# Editing a minibinder against the manganese transport regulator

The starting design was a 69-residue minibinder that laid two helices and their connecting loop against the manganese transport regulator from Eubacteriales.

Target sequence: MKQRRVTENYLKTIYELSQKGVVRNQHLVHALSVSRATVSVSVKILAEEGFVYLVDGKYIYLTQKGLQIAKEMNERYQVLCKLLISLGVKPEIASRDACELEHCMGAESFSALKTLVQCEI

Starting binder sequence: SKEEERLRRKFKRVAKKLMKNYPDNPEMVIQYLRLFVLHLIEKVKDEEIKKDARKWYEEMKKKVKELLQ

Predicted complex (target, then binder):
Amino acid sequence: MKQRRVTENYLKTIYELSQKGVVRNQHLVHALSVSRATVSVSVKILAEEGFVYLVDGKYIYLTQKGLQIAKEMNERYQVLCKLLISLGVKPEIASRDACELEHCMGAESFSALKTLVQCEI
Amino acid sequence: SKEEERLRRKFKRVAKKLMKNYPDNPEMVIQYLRLFVLHLIEKVKDEEIKKDARKWYEEMKKKVKELLQ
Repeated sequence: MKQRRVTENYLKTIYELSQKGVVRNQHLVHALSVSRATVSVSVKILAEEGFVYLVDGKYIYLTQKGLQIAKEMNERYQVLCKLLISLGVKPEIASRDACELEHCMGAESFSALKTLVQCEI
Repeated sequence: SKEEERLRRKFKRVAKKLMKNYPDNPEMVIQYLRLFVLHLIEKVKDEEIKKDARKWYEEMKKKVKELLQ
């Protein structure tokens, strides 16, 4: 659970950063507020598990497997945040709690919640 | 120049990797290539190298559209 959450958060962060420019360890250090040593170890584990690959030993890109997870986490965040705001939760609290909830939910439960949000059309 | 040739080789390596890893998503490859070439020339002072690098991107963008569609 704890390691899976860390992995999912790294992949989501890499995905978000990749929309703005190249991704290197230094960008993860700043985005996640963790040490360079922690980032280096985490990126190595992500590569070993087939979630990322490195180009020129430094440019981090998601594999198809990593991209699928990152996109799923981003979708969960958006849906959960929208749901919480629609129920009257303040945006900053909704964002914080959506970030935690995105890792804690199985596919069946998320699918049910997603259907509730998407009924607006 | 040595600087230009180094950058060109780096661009080609990344382009090849991106096409290999995202064969079904040419739009993503093109987006990542644009961001990568901007990264490559960010601190380059020689305007001819910048001009050549932008040309590498435009040529590769055309290749990506032809090869991955």

Every structure and every effect on binding described here was computed, from a model's assessment of the interface, rather than measured.

Binder helix 1 lay across the target's strands. Its V14 and K17 rested on target V55, L18 on target Y61 and N21 on target Y53, while R13 formed a salt bridge with target D56. From the binder's loop, Y22 reached the backbone of target L62. Helix 2 stretched from M28, against target L67, to F36 and H39, both against target V22 and Y59.

Each trial edited the best design so far, called the parent.

## Trial 1: N21A

Binder N21 lay against target Y53 and hydrogen-bonded to it, and also made a backbone hydrogen bond to target Q64. All told, the N21A variant was predicted to bind more weakly. Alanine still touched target Y53, but both bonds disappeared, and new packing between binder Y22 and target L62 apparently did not compensate.

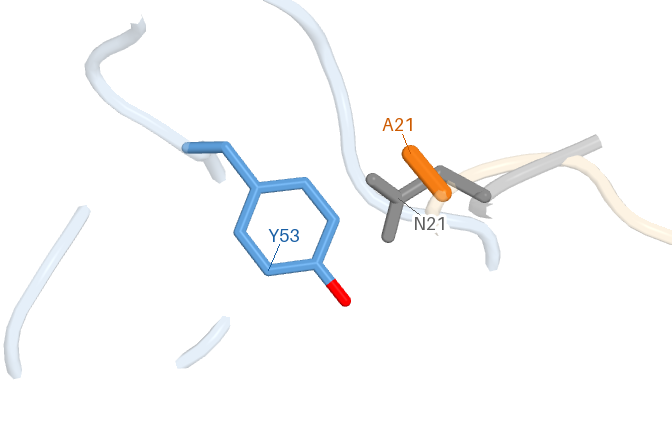
N21A beside target Y53, with the old side chain gray, the new one orange and target residues blue. Dashes in these pictures mark polar contacts in a single prediction; a bond that most other predictions lack is treated as absent in the text.

## Trial 2: V29I

Binder V29, in helix 2, had no steady contact with the target. Against the parent, V29I likely tied on predicted binding and was not kept. Isoleucine made no steady contact either, so its extra carbon probably had little to act on.

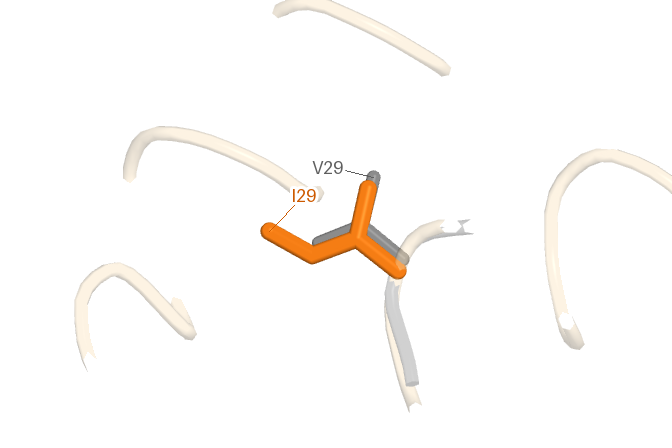
V29I, with no target residue near enough to draw.

## Trial 3: Y32L/L35I

Binder Y32 hydrogen-bonded to target S18 and packed against S18 and Y61, while binder L35 rested on target K20 and G21. The Y32L/L35I variant was predicted to bind far worse. It could not be placed on the target with confidence. Losing tyrosine's ring and hydroxyl was a plausible cause, but neither edit was tested alone.

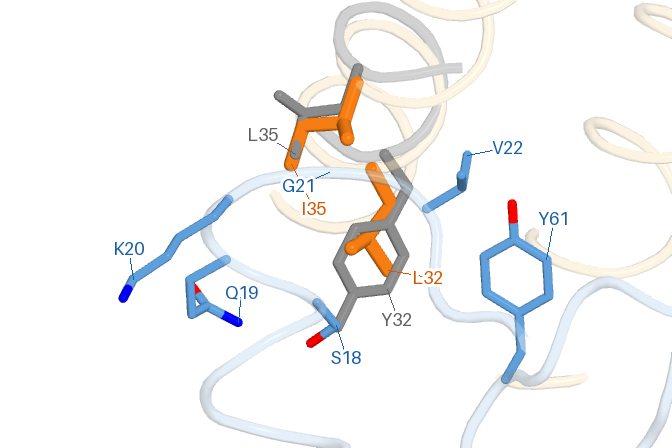
Y32L/L35I overlaid on the parent's pose, near target S18, K20, G21 and Y61.

## Trial 4: L35Y

This edit put a ring and hydroxyl where binder L35 met target K20 and G21. Introducing L35Y was expected to leave binding about unchanged. Tyrosine kept both contacts, packed against target Q19 and hydrogen-bonded to its backbone. The added contacts brought no evident benefit, and the starting design remained the parent.

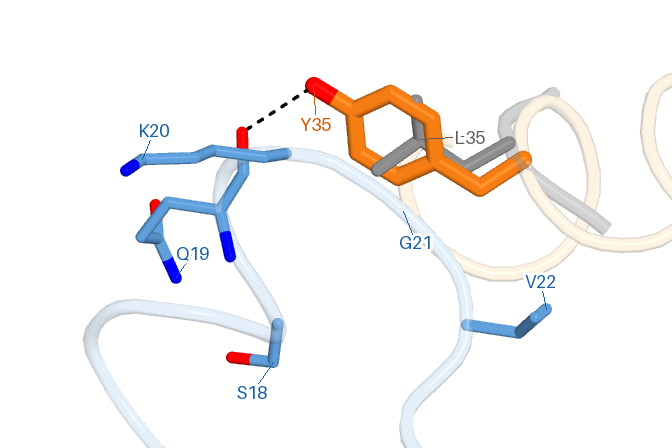
L35Y beside target S18 through V22.

## Trial 5: Y22G

In the binder's loop, Y22 hydrogen-bonded to the backbone of target L62. Given Y22G, predicted binding rose, and the variant became the parent.

Glycine made a backbone hydrogen bond to target Y53. Binder L18 gained packing against target Y53, binder P23 met target L67, and binder D24 formed a backbone hydrogen bond to target Q64. Binder N21 lost its bond to that glutamine, and binder Y32 let go of target S18. Removing a bulky side chain and freeing the backbone may have let the whole loop settle more favorably.

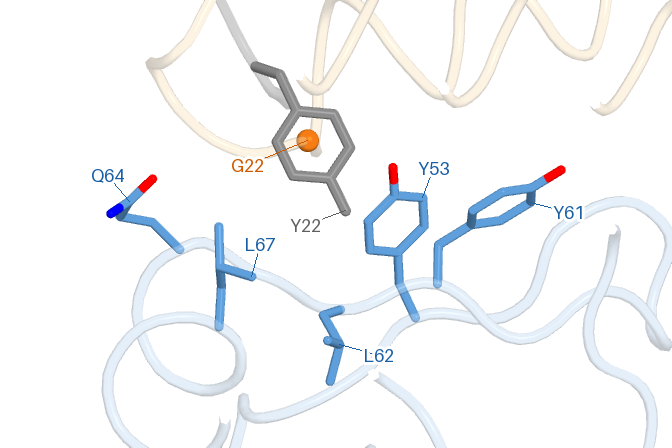
Y22G among target Y53, Y61, L62, Q64 and L67.

## Trial 6: M28Y/L35N

Binder M28 had been resting on target L67, and binder L35 on target K20 and G21. Engineered into the parent, M28Y/L35N tightened modelled binding, and both edits were carried forward alongside Y22G.

Y28 packed against target Y15, Y61, L62 and L67 and hydrogen-bonded to the L62 backbone. N35 touched target G21 and bonded to the backbone of target S18. Binder Y32 gained a bond to the backbone of target I60, and binder P23 and N25 met target T63 and L67 respectively, although binder L18 left target Y53. Broader packing and bonds to exposed backbone probably helped, but the gain belonged to the pair.

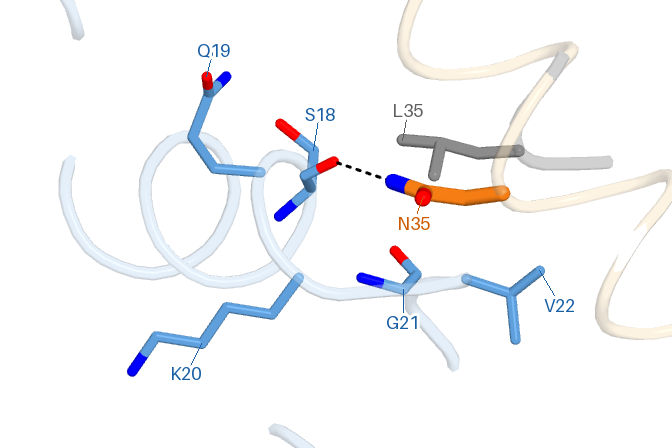
L35N beside target S18 through V22.

## Trial 7: V14E/P23F

Binder V14 touched target V55, and binder P23 lay against target T63, Q64 and L67. All told, the V14E/P23F variant was computed to bind far more weakly. No reliable pose emerged. A charge at a hydrophobic contact, a bulky ring in place of the loop's rigid proline, or both could have been responsible.

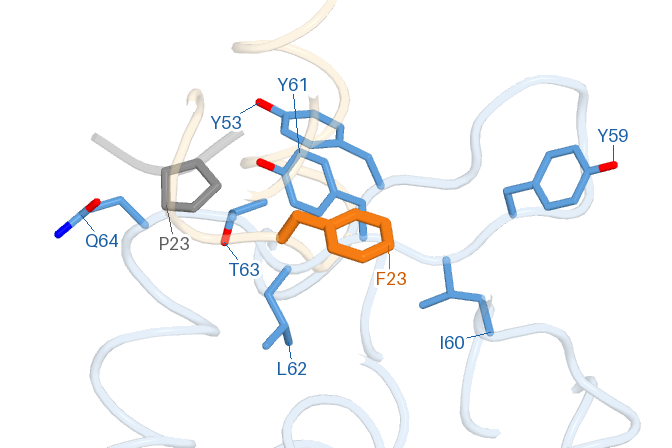
P23F overlaid on the parent's pose, near target Y53 and Y59 through Q64.

## Trial 8: L18F/H39E

Binder L18 rested on target Y61, while binder H39 packed against target V22 and Y59 and hydrogen-bonded to the latter. Against the parent, L18F/H39E lost heavily on predicted binding. The binder's placement became uncertain. Contacts with two target tyrosines had been edited at once, so this trial could not apportion the damage.

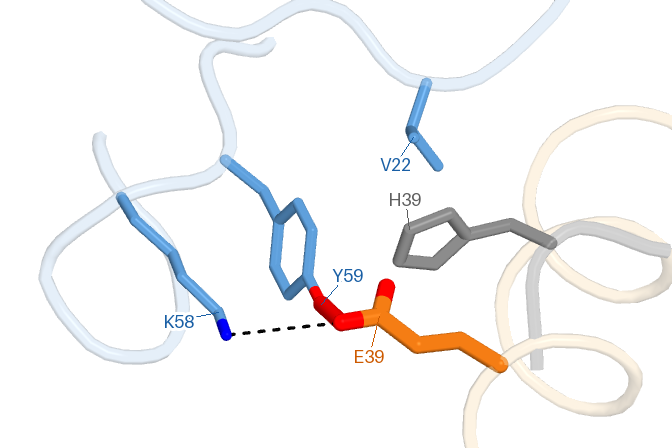
H39E with target V22, K58 and Y59.

## Trial 9: H39E

Here binder H39, the partner of target V22 and Y59, was replaced alone. The H39E variant probably bound far worse, according to the prediction. It too lacked a dependable pose, so the glutamate was damaging even without L18F. A carboxylate can accept hydrogen bonds, but it was presumably a poor substitute for a flat ring against valine and tyrosine.

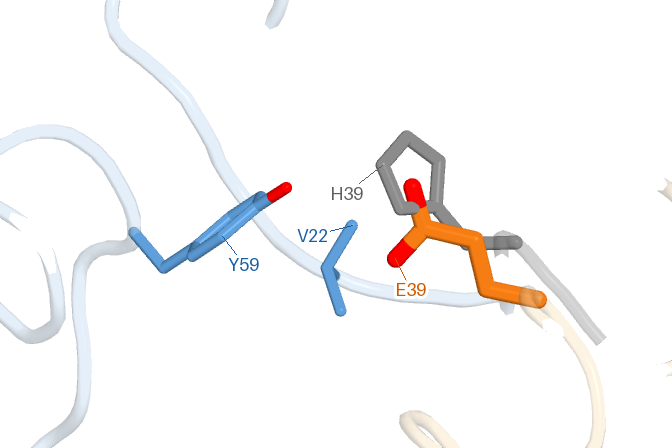
H39E with target V22 and Y59.

## Trial 10: Y28L

Binder Y28 contacted target Y15, Y61, L62 and L67 and bonded to the L62 backbone. Introducing Y28L was predicted to lower binding sharply. Leucine reached only target L67. Binder Y32 left target I60 to bond with the L62 backbone, and binder P23 lost target T63. Hydrophobicity alone seemed insufficient here, which supported a role for tyrosine's reach and hydroxyl.

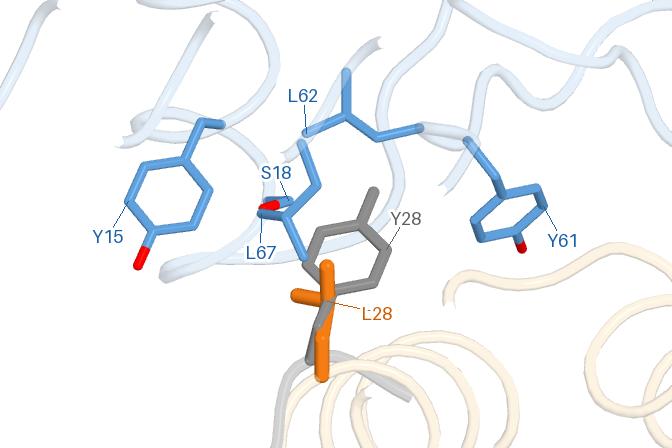
Y28L among target Y15, S18, Y61, L62 and L67.

## Trial 11: L18D

Binder L18 offered a nonpolar surface to target Y61. Given L18D, computed binding dropped steeply. The complex had no trustworthy arrangement. Aspartate branches much as leucine does, but holding it against an aromatic ring would probably strip water from its charge with little in return.

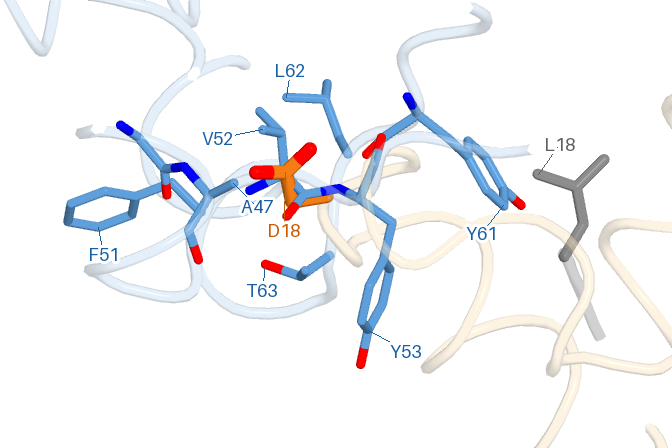
L18D overlaid on the parent's pose, with target residues including Y53, Y61 and L62.

## Trial 12: G22S/Q31R

Binder G22 only grazed target Y61, L62 and Q64, as binder Q31 did target S18 and Q19. Engineered into the parent, G22S/Q31R roughly preserved predicted binding and was not adopted.

Serine brushed target Y61, while arginine packed against target Q19 and hydrogen-bonded to it. Binder K17 gained a salt bridge with target D56 and binder L18 a backbone bond to target Y61, but binder P23 lost target T63. The new polar contacts may have done little more than replace interactions with water.

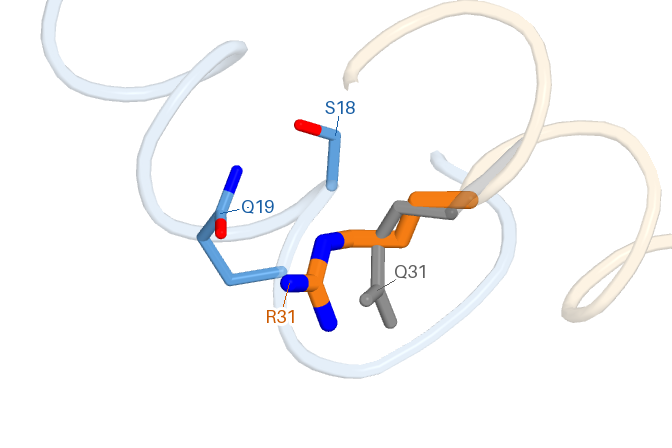
Q31R beside target S18 and Q19.

## Trial 13: F36V

Binder F36 shared target V22 and Y59 with binder H39, one helical turn away. All told, the F36V variant was predicted to bind much more weakly. It found no convincing position on the target. Valine was probably too short to fill the ring's place, and its branching near the backbone also suits helices less well.

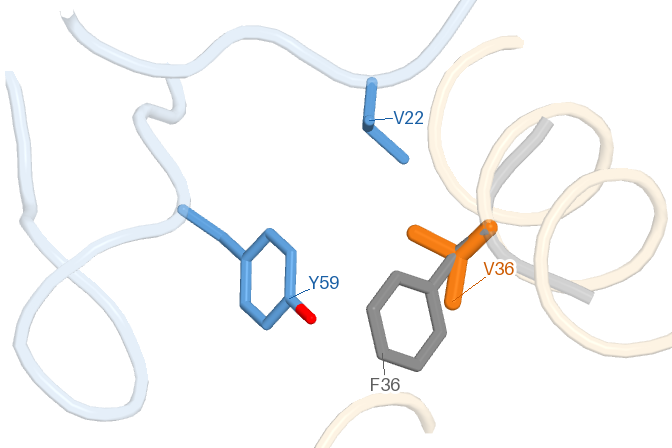
F36V overlaid on the parent's pose, beside target V22 and Y59.

## Trial 14: L18W

This edit enlarged binder L18, which lay against target Y61. Against the parent, L18W lost by a wide margin on modelled binding. Its pose was unresolved. Tryptophan was probably too bulky, which, together with L18D, suggested that this position depended on both size and nonpolar character.

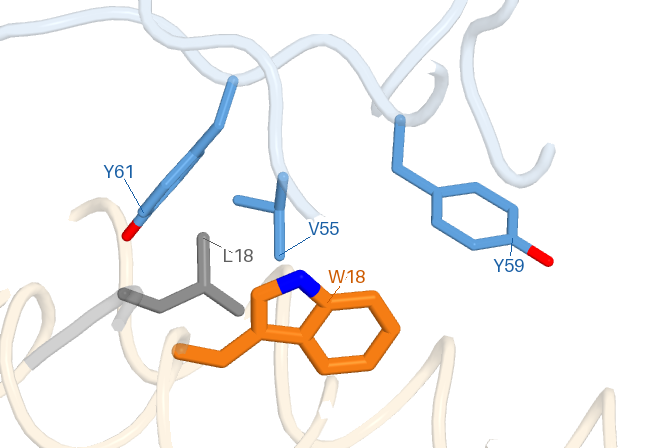
L18W overlaid on the parent's pose, near target V55, Y59 and Y61.

## Trial 15: V29E

Binder V29 still had no steady partner on the target. The V29E variant was expected to bind far worse. Glutamate just skimmed target Y61. Binder K10 traded its proximity to the like-charged target K58 for a salt bridge with target D56, and binder K17 met target Y53.

These contacts did not explain the loss. Since isoleucine had been tolerated in the starting design, a nonpolar residue here may have supported the binder's own packing.

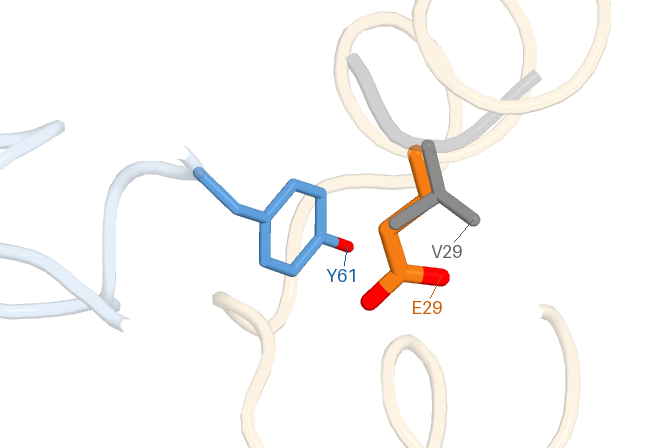
V29E near target Y61.

## Trial 16: G22Y/H39L

Binder G22 lightly touched target Y61, L62 and Q64, while binder H39 sat against target V22 and Y59. Introducing G22Y/H39L was predicted to lower binding greatly. The variant could not be positioned reliably. It reversed an earlier favorable edit and also removed histidine's ring and hydrogen bond, so either change may have contributed.

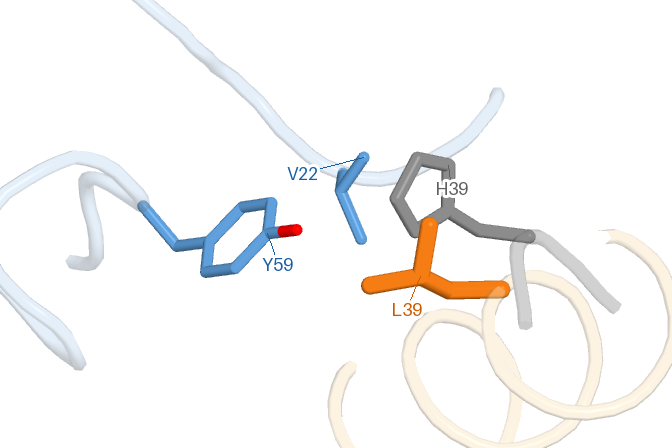
H39L beside target V22 and Y59.

## Trial 17: R13Q/Y32H

Binder R13 formed a salt bridge with target D56. Binder Y32 packed against target I60 and Y61 and bonded to the I60 backbone. Given R13Q/Y32H, predicted binding dropped.

Glutamine rested on target V55, while histidine bonded to target S18 and touched S18 and Y61. Binder K10 took over the bridge to target D56, and binder V14 reached target Y61. However, binder Y28 lost target Y15 and Y61, and binder N25 lost target L67. That thinner packing may have mattered, though it could not be traced to one edit.

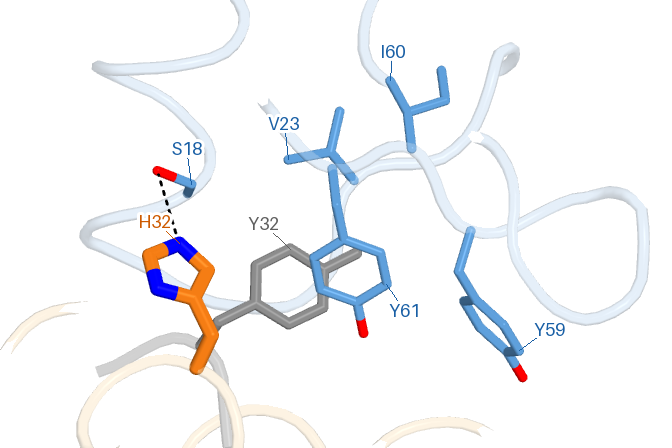
Y32H among target S18, V23, Y59, I60 and Y61.

## Trial 18: F36H

This edit put a smaller, polar ring where binder F36 met target V22 and Y59. Engineered into the parent, F36H greatly loosened computed binding. No well-defined pose remained. Taken with F36V, this suggested that the site called for a side chain both large and nonpolar.

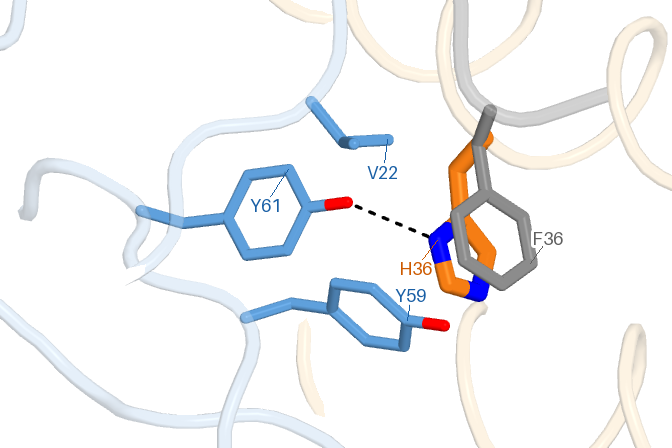
F36H beside target V22, Y59 and Y61.

## Trial 19: D24Y/Y28F

Binder D24 made a backbone hydrogen bond to target Q64, while binder Y28 lay among target Y15, Y61, L62 and L67 and bonded to the L62 backbone. All told, the D24Y/Y28F variant was predicted to bind far more weakly. Its placement was too uncertain to interpret. Phenylalanine lacked the hydrogen-bonding hydroxyl, but replacing aspartate could equally have disturbed the loop.

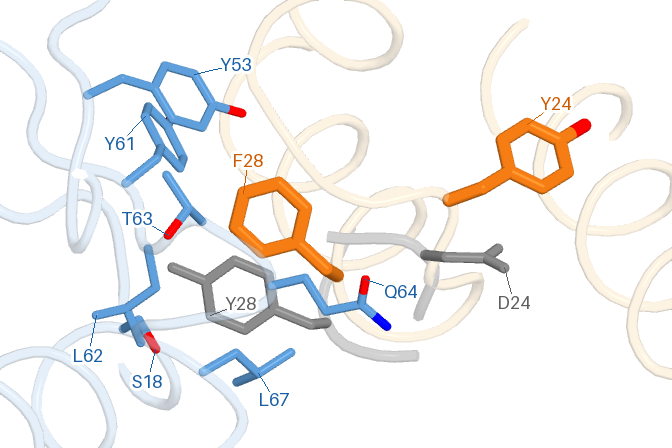
D24Y/Y28F with target residues including Y61, L62, Q64 and L67.

## The resulting design: Y22G/M28Y/L35N

The best design came from trial 6 and carried Y22G/M28Y/L35N. It was predicted to bind far better than the starting design, and its interface was modelled with confidence.

Final binder sequence: SKEEERLRRKFKRVAKKLMKNGPDNPEYVIQYLRNFVLHLIEKVKDEEIKKDARKWYEEMKKKVKELLQ

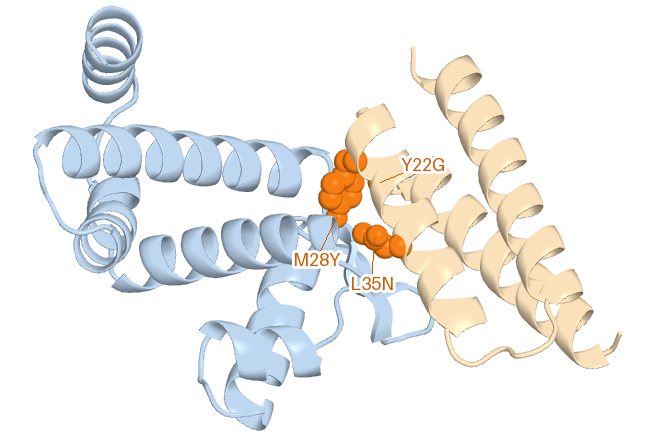
The final complex, with the target pale blue, the binder pale orange and the side chains that differ from the start as orange spheres.

## What this target wants from a binder

The predictions favored a row of rings along binder helix 2. These were tyrosine at 28, spanning target Y15, Y61, L62 and L67, and phenylalanine at 36 with histidine at 39, covering target V22 and Y59. Tyrosine at 32 also appeared useful, although it was only replaced in paired edits. Binder Y28, Y32 and N35 all hydrogen-bonded to the target's backbone, though position 35 accepted varied side chains.

On helix 1, the predictions favored a medium-sized nonpolar residue, leucine, at binder position 18 against target Y61. In the binder's loop they favored glycine over tyrosine at 22, with serine tolerated alongside Q31R.

They argued against acidic residues at binder positions 18, 29 and 39, tryptophan at 18, leucine at 28, and smaller or more polar side chains at 36. Binder R13, V14, P23 and D24 were changed only in unfavorable pairs, so keeping them was the cautious choice. Extra hydrogen bonds to target Q19 brought no clear predicted gain, and well-fitted packing around the target's tyrosines appeared to count for more.